User: The target is a DUF3887 domain-containing protein from Bacillaceae: MLLLLLSACGGTKVDEETSEKMIQQAEGVVQLLNDQQYEELVETFDSTLKKELTEERLKEIEPILEESGDLEKFEKSSVEEKDGHYIVVLVAKHANDQRIFTVTINKSNQVSGLFVK

The starting minibinder is: SRFRRRLDEVLDEIRDYLREQGRDDQADRIVDFRRAILERHGPEPGEIIFLVAAGDGAALTIRRDPDDPDAVIVEFRANPDDPEPDISRRVR

In silico complex, binder last:
Amino acid sequence: MLLLLLSACGGTKVDEETSEKMIQQAEGVVQLLNDQQYEELVETFDSTLKKELTEERLKEIEPILEESGDLEKFEKSSVEEKDGHYIVVLVAKHANDQRIFTVTINKSNQVSGLFVK
Amino acid sequence: SRFRRRLDEVLDEIRDYLREQGRDDQADRIVDFRRAILERHGPEPGEIIFLVAAGDGAALTIRRDPDDPDAVIVEFRANPDDPEPDISRRVR
């Protein structure tokens, strides 16, 4: 009897210490993005992400992110692990809006994906 | 939603492209990306700022169309050194 238990949500639980570390790292990434510190932000990326999400590409989205106003706090967070990546979801309150950031981090502590909603 | 269905169709196209190339593990990552990111956040067209997911030398980019706030541009590169994406679609 071969039963493949499918994780329908795409991830598994992460222990509390690792989860806190990944959340803090992801929060730091989001702060760099919102503070427009792009040179420092790109240094956190893995090599493939550096090729796709350049400082020029990040500057294209500045006006859209600025519509939300200043980042005030992170209201909620979650961490999952899937296929050697941590998937961190952050719900952030901004002065004018709520944003959802998703940061994926590989096992070498480099950012491998970034989603902004 | 209509937008989400059309986006899922493009992601299915990318997955199928990868499977036709014999790159099943990259195709499985497209399925995992949709499950882990998009299903959790249920995007409407105006809610996506950008997304870039990278791994195993491949990249998927979804970004807001600068000319249409109700659309996104989806680009996929199986090899990031190629000057053109393997798949590029505008989704509205």
């Amino acid at each position: 009897m071969l039963l493949l238990l499918l994780s329908a949500c795409g991830g598994t639980k992460v222990d509390e210490e690792t989860s806190e570390k990944m959340i803090q790292q992801a929060e730091g990434v989001v702060q760099l993005l919102n503070d427009q510190q792009y040179e420092e932000l790109v240094e956190t990326f893995d090599s493939t992400l550096k090729k796709e999400l350049t400082e020029e590409r990040l500057k294209e989205i500045e006006p859209i992110l600025e519509e939300s106003g200043d980042l005030e706090k992170f209201e909620k967070s979650s961490v999952e692990e899937k296929d050697g990546h941590y998937i961190v979801v952050l719900v952030a309150k901004h002065a004018n809006d709520q944003r959802i950031f998703t940061v994926t981090i590989n096992k070498s502590n480099q950012v491998s994906g970034l989603f902004v909603k | 939603s209509r937008f989400r269905r059309r986006l899922d169709e493009v992601l299915d196209e990318i997955r199928d492209y990868l499977r036709e190339q014999g790159r099943d593990d990259q195709a499985d990552r497209i399925v995992d990306f949709r499950r882990a990111i998009l299903e959790r956040h249920g995007p409407e067209p105006g809610e996506i700022i950008f997304l870039v997911a990278a791994g195993d030398g491949a990249a998927l980019t979804i970004r807001r169309d600068p000319d249409d706030p109700d659309a996104v541009i989806v680009e996929f590169r199986a090899n990031p050194d190629d000057p053109e994406p393997d798949i590029s679609r505008r989704v509205r």

Where do they meet?

Model: The binder's first strand pairs, backbone to backbone, with the target strand running from Ser112 to Lys117. Beside it, the target offers hydrophobic Leu49, Leu53, Ile61 and Ile64, bordered by charged Lys51 and Glu52. All structures and binding outcomes here are computed, and none has been measured.

User: What does I49Y+A54V do to the binder?

Model: Predicted stability is about unchanged. Tyr49 keeps target Ile61 and Ile64 but loses other packing, and Val54 gives up alanine's contacts, including a backbone hydrogen bond to target Ser112. New contacts elsewhere may compensate. The starting sequence remains the working design.

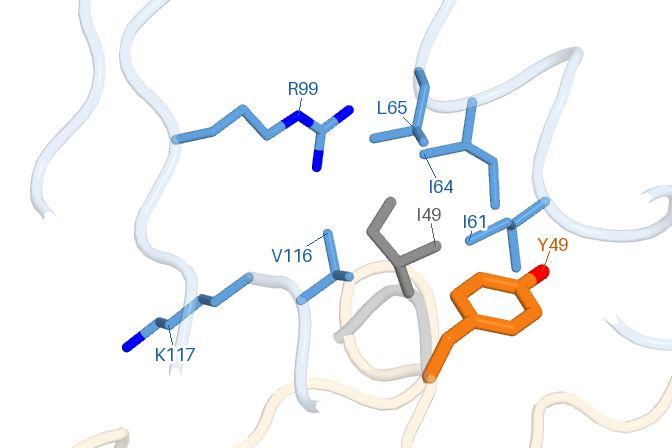
I49Y near target Ile61, Ile64 and Val116, with the old side chain gray, the new one orange and target residues blue. The close-ups each come from a single predicted structure, whose polar contacts are dashed; the text counts only contacts that most of the models share.

User: And I49V+F50L?

Model: This pair is predicted to stabilize the complex. Both smaller residues keep their backbone bonds to target Val116. Val49 still packs against target Ile61 and Ile64, and Leu50 against Leu53 and Ile61. Some peripheral packing disappears, so the gain may reflect an easier fit. Both swaps enter the working design.

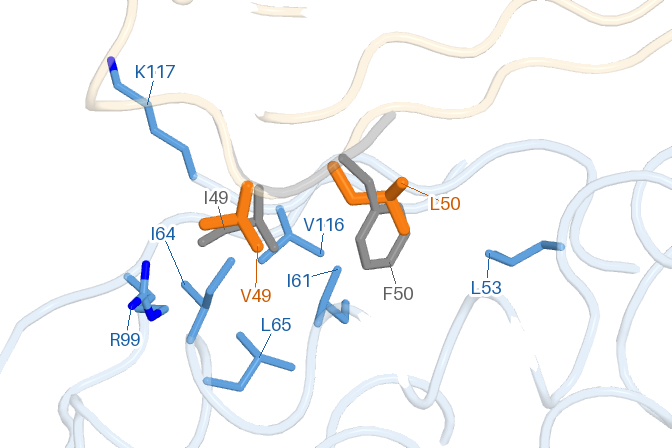
I49V+F50L beside target Leu53, Ile61, Ile64 and Val116.

User: What about E47Q+P80K?

Model: It is predicted to destabilize the complex severely, leaving no reliable binding mode. Glutamine lacks the charge behind Glu47's salt bridge to target Lys117, while Lys80 could bring positive charge near target Lys51. Either might be responsible.

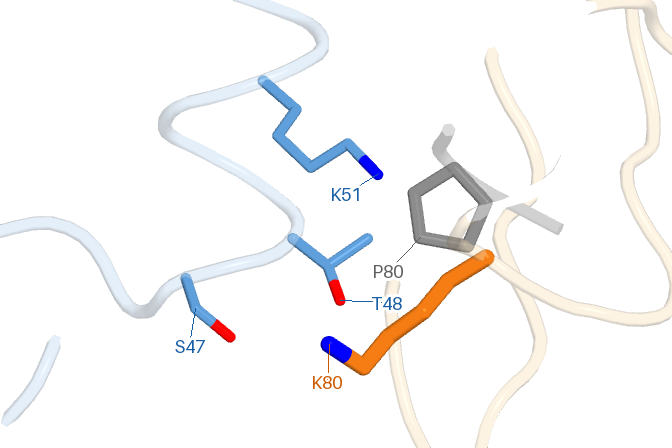
P80K with target Ser47, Thr48 and Lys51.

User: How does R64M+R77P fare?

Model: Strong destabilization is predicted, and the binder's placement becomes uncertain. Arg64 lies against target Ile64, and Arg77 forms a salt bridge with target Glu52. Proline removes that charge and may disrupt the binder's third strand, though this pair cannot isolate its effect.

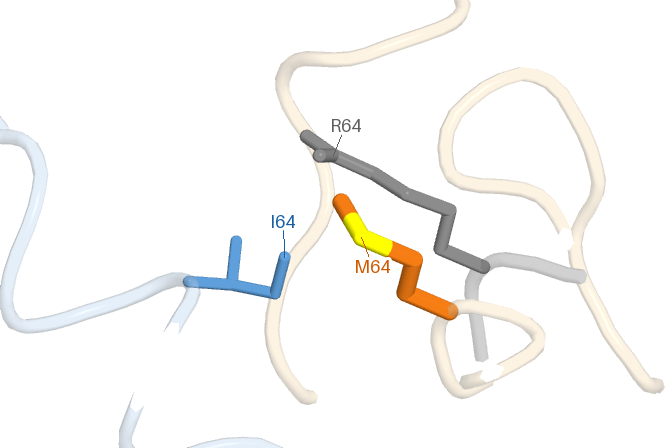
R64M next to target Ile64.

User: What happens with R40W+A54K?

Model: The complex is predicted to be far less stable, with no trustworthy arrangement. Tryptophan cannot replace Arg40's salt bridge to target Glu80, and lysine may be too long and polar for Ala54's spot against target Thr48 and Leu49.

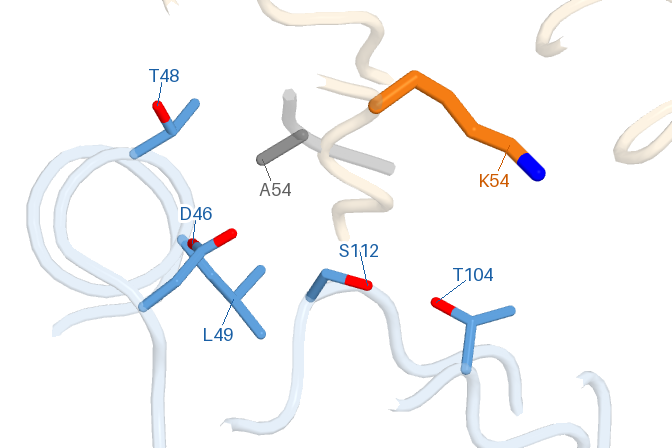
A54K near target Asp46, Thr48, Leu49 and Ser112.

User: And H41E+A59D?

Model: These swaps are predicted to destabilize the complex greatly, and no dependable docking emerges. His41 rests on target Phe115, and Ala59 on target Glu52. Acidic replacements would put charge against an aromatic ring and beside another acid, both plausibly costly.

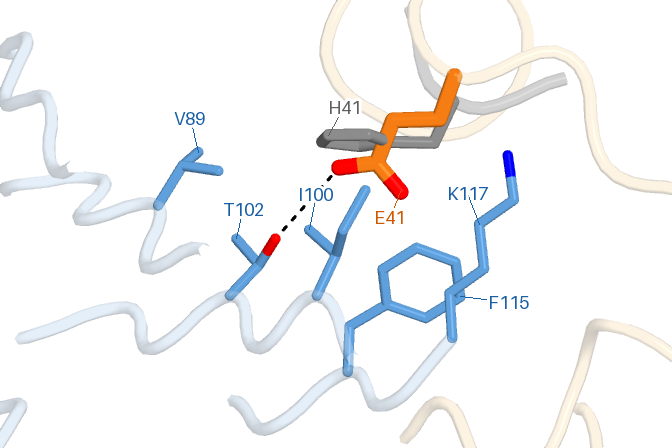
H41E among target Ile100, Phe115 and Lys117.

User: What does P80L+D81E do?

Model: The prediction is essentially neutral. The binder shifts, Leu80 meets target Thr48 and Glu52, and Glu81 fails to keep Asp81's salt bridge to target Lys51. Fresh packing elsewhere, including on target Phe115, may offset the losses. Neither swap is kept.

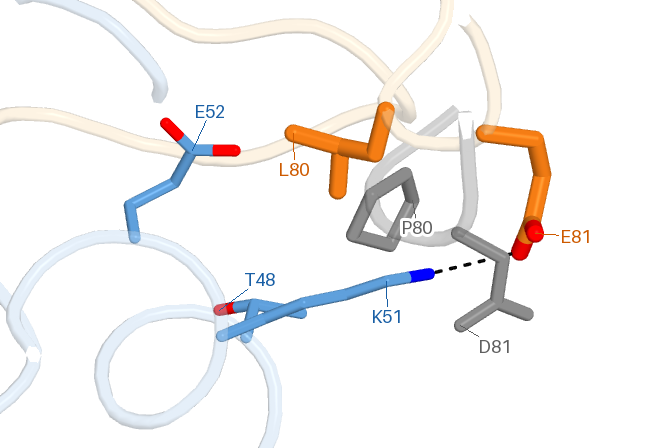
P80L+D81E beside target Thr48, Lys51 and Glu52.

User: And D81I?

Model: It is predicted to destabilize the complex. Isoleucine only grazes target Lys51, replacing aspartate's salt bridge, and binder Pro80 also loses that lysine. This suggests the charge pairing is useful.

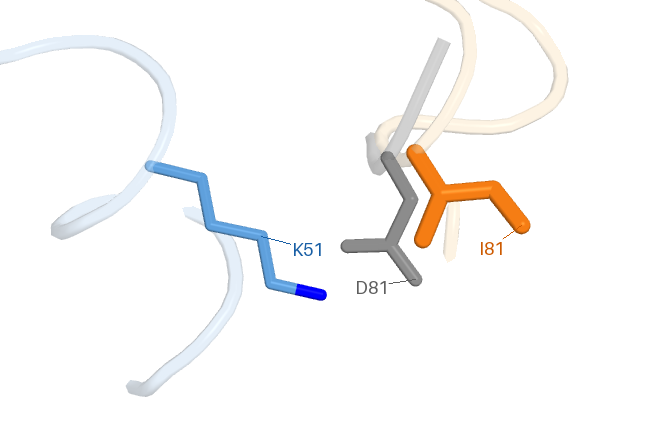
D81I facing target Lys51.

User: How about V52L?

Model: Predicted stability falls. Leu52 retains valine's packing on target Leu49 and Leu53 and its backbone bond to Leu114. However, binder Thr61 loses a hydrogen bond to target Glu52, and Ala54 and Pro80 lose some packing. The longer side chain may nudge its neighbors away.

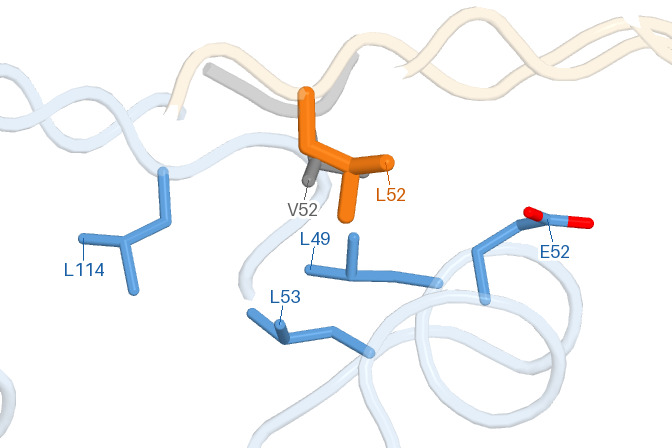
V52L with target Leu49, Glu52, Leu53 and Leu114.

User: What comes of E47M+L50Y?

Model: Together they are predicted to destabilize the complex. Met47 touches target Lys117 but cannot form a salt bridge. Tyr50 loses leucine's packing on target Leu53 and Ile61, and its backbone bonds to Leu114 instead of Val116, suggesting that the strand pairing slips.

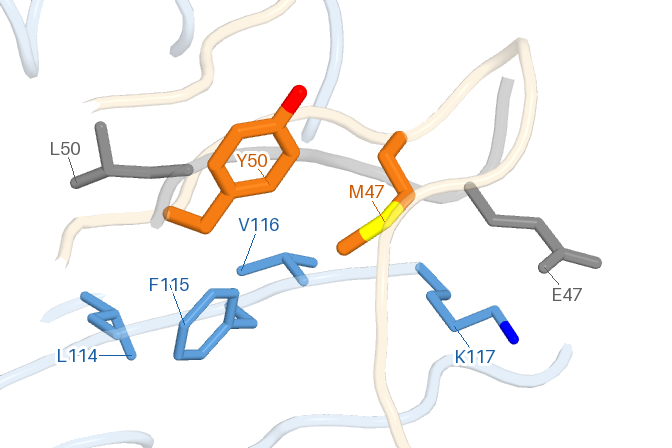
E47M+L50Y near target Leu114 through Lys117, with the old binder laid onto the new pose.

User: And V49L+V52I?

Model: A less stable complex is predicted. Leu49 trades target Lys117 for Leu65, Ile52 keeps valine's partners, and binder Thr61 again loses its bond to target Glu52. Such modest changes explain the decline only partly.

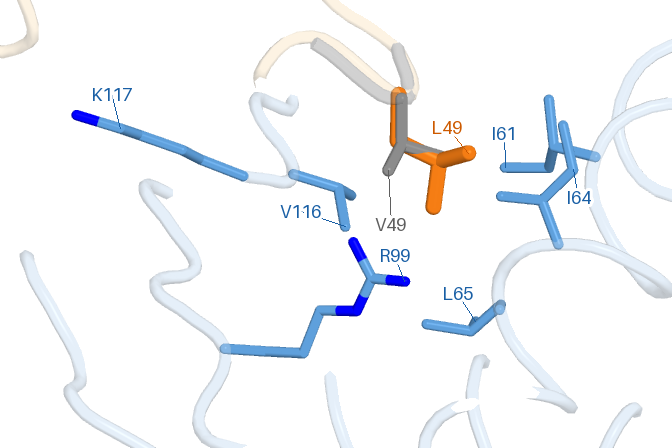
V49L beside target Ile61, Ile64, Leu65 and Val116.

User: What about V49W+V52L?

Model: This design is also predicted to destabilize the complex. Trp49 retains only target Ile64, Leu52 merely brushes target Ser112 and Gly113, and both lose their backbone bonds. The added bulk probably pries the paired strands apart.

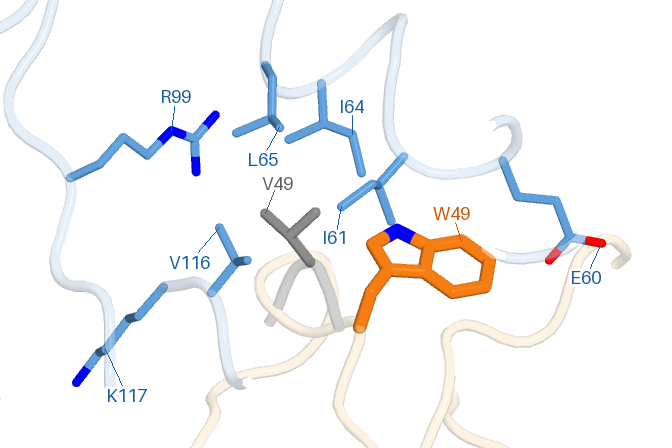
V49W near target Ile61, Ile64 and Val116.

User: What does G55F+R64M do?

Model: It is predicted to stabilize the complex substantially. Gly55 barely reaches target Thr48 and Arg64 packs on target Ile64, yet neither replacement makes a lasting target contact. Binder Ile48 gains target Phe115, while Leu50 loses target Leu53. These contacts do not explain so large a gain. Both swaps join the working design.

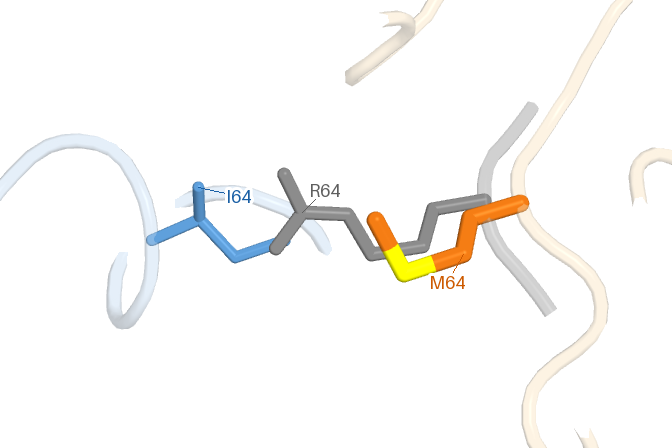
R64M alongside target Ile64.

User: And D12R?

Model: Little change in stability is predicted. Neither residue at this position in the binder's first helix holds a steady target contact. A salt bridge appears between binder Arg29 and target Asp83, without evident benefit, and the swap is dropped.

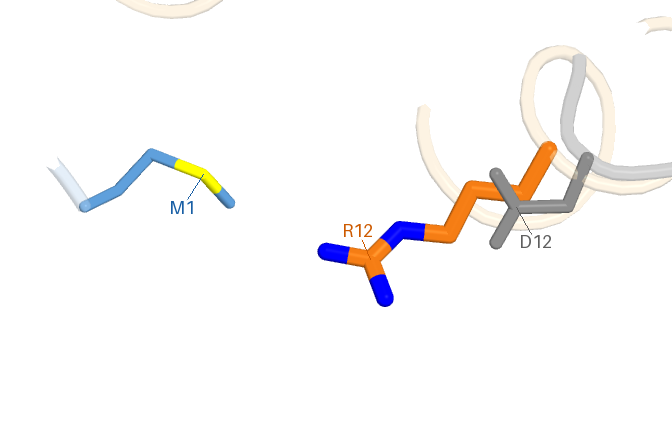
D12R shown with target Met1.

User: How does R40K+L50G fare?

Model: A large destabilization is predicted. Lys40 preserves the salt bridge to target Glu80. Gly50 keeps its backbone bond but loses leucine's packing on target Arg57 and Ile61, making it the likelier cause.

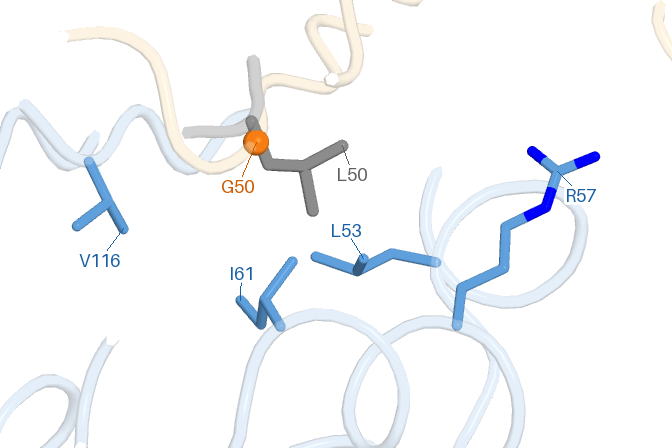
L50G near target Leu53, Arg57, Ile61 and Val116.

User: What about V49G?

Model: This swap alone is predicted to destabilize the complex sharply. The backbone bond to target Val116 survives, but valine's packing on Ile61, Ile64 and Val116 vanishes. Glycine likely leaves that hydrophobic patch uncovered and makes the strand floppier.

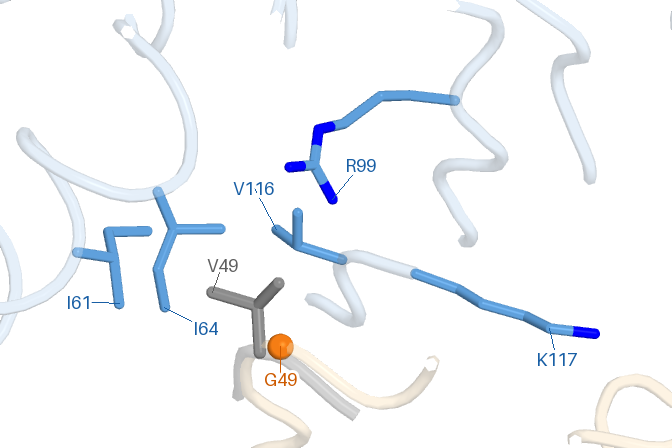
V49G beside target Ile61, Ile64 and Val116.

User: And A54I?

Model: Predicted stability drops steeply. Isoleucine keeps alanine's contacts with target Thr48, Leu49 and Ser112, while binder Ile48 loses target Phe115 and Pro80 loses target Lys51. Crowding is possible, but the contacts hardly account for the size of the drop.

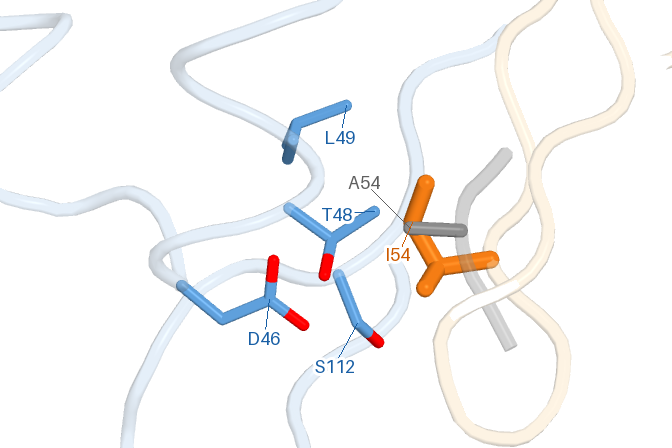
A54I with target Asp46, Thr48, Leu49 and Ser112.

User: What happens with M64R?

Model: Restoring arginine is predicted to stabilize the complex, and the swap is kept. Unlike methionine, it lightly touches target Ile64. Binder Phe33 gains target Thr104 and Leu50 regains Leu53, although Arg77 loses its salt bridge. Since reversing R64M helps, the earlier gain points to G55F, perhaps acting through the binder's own shape.

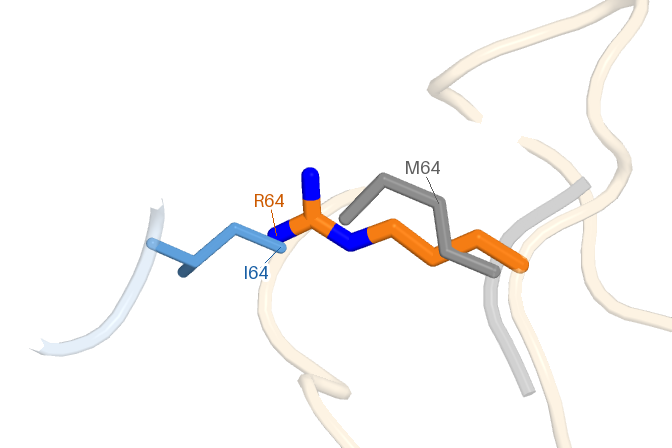
M64R next to target Ile64.

User: Which design is best overall?

Model: The working design, I49V+F50L+G55F, is predicted to form a much more stable complex than the start, with a confidently modelled interface: SRFRRRLDEVLDEIRDYLREQGRDDQADRIVDFRRAILERHGPEPGEIVLLVAAFDGAALTIRRDPDDPDAVIVEFRANPDDPEPDISRRVR

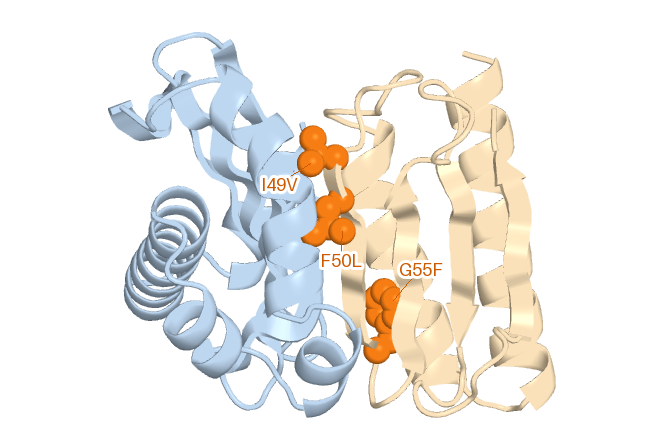
The whole final complex, with the target pale blue, the binder pale orange and side chains that differ from the start as orange spheres.

User: What does this target want from a binder?

Model: The predictions favor a strand paired with target Ser112, Leu114 and Val116, carrying modest hydrophobic side chains. Binder Val49 covers target Ile61 and Ile64, Leu50 meets Leu53 and Ile61, Val52 meets Leu49 and Leu53, and small Ala54 sits against Thr48. Phenylalanine is favored at binder position 55 despite lacking a steady target contact, and arginine beats methionine at 64.

Around the edges, the predictions favor binder Asp81 opposite target Lys51 and, less certainly, Glu47 opposite Lys117. They argue against glycine at binder positions 49 and 50 and against enlarging 52 or 54, and designs placing tyrosine or tryptophan at 49 or 50 bring no predicted gain.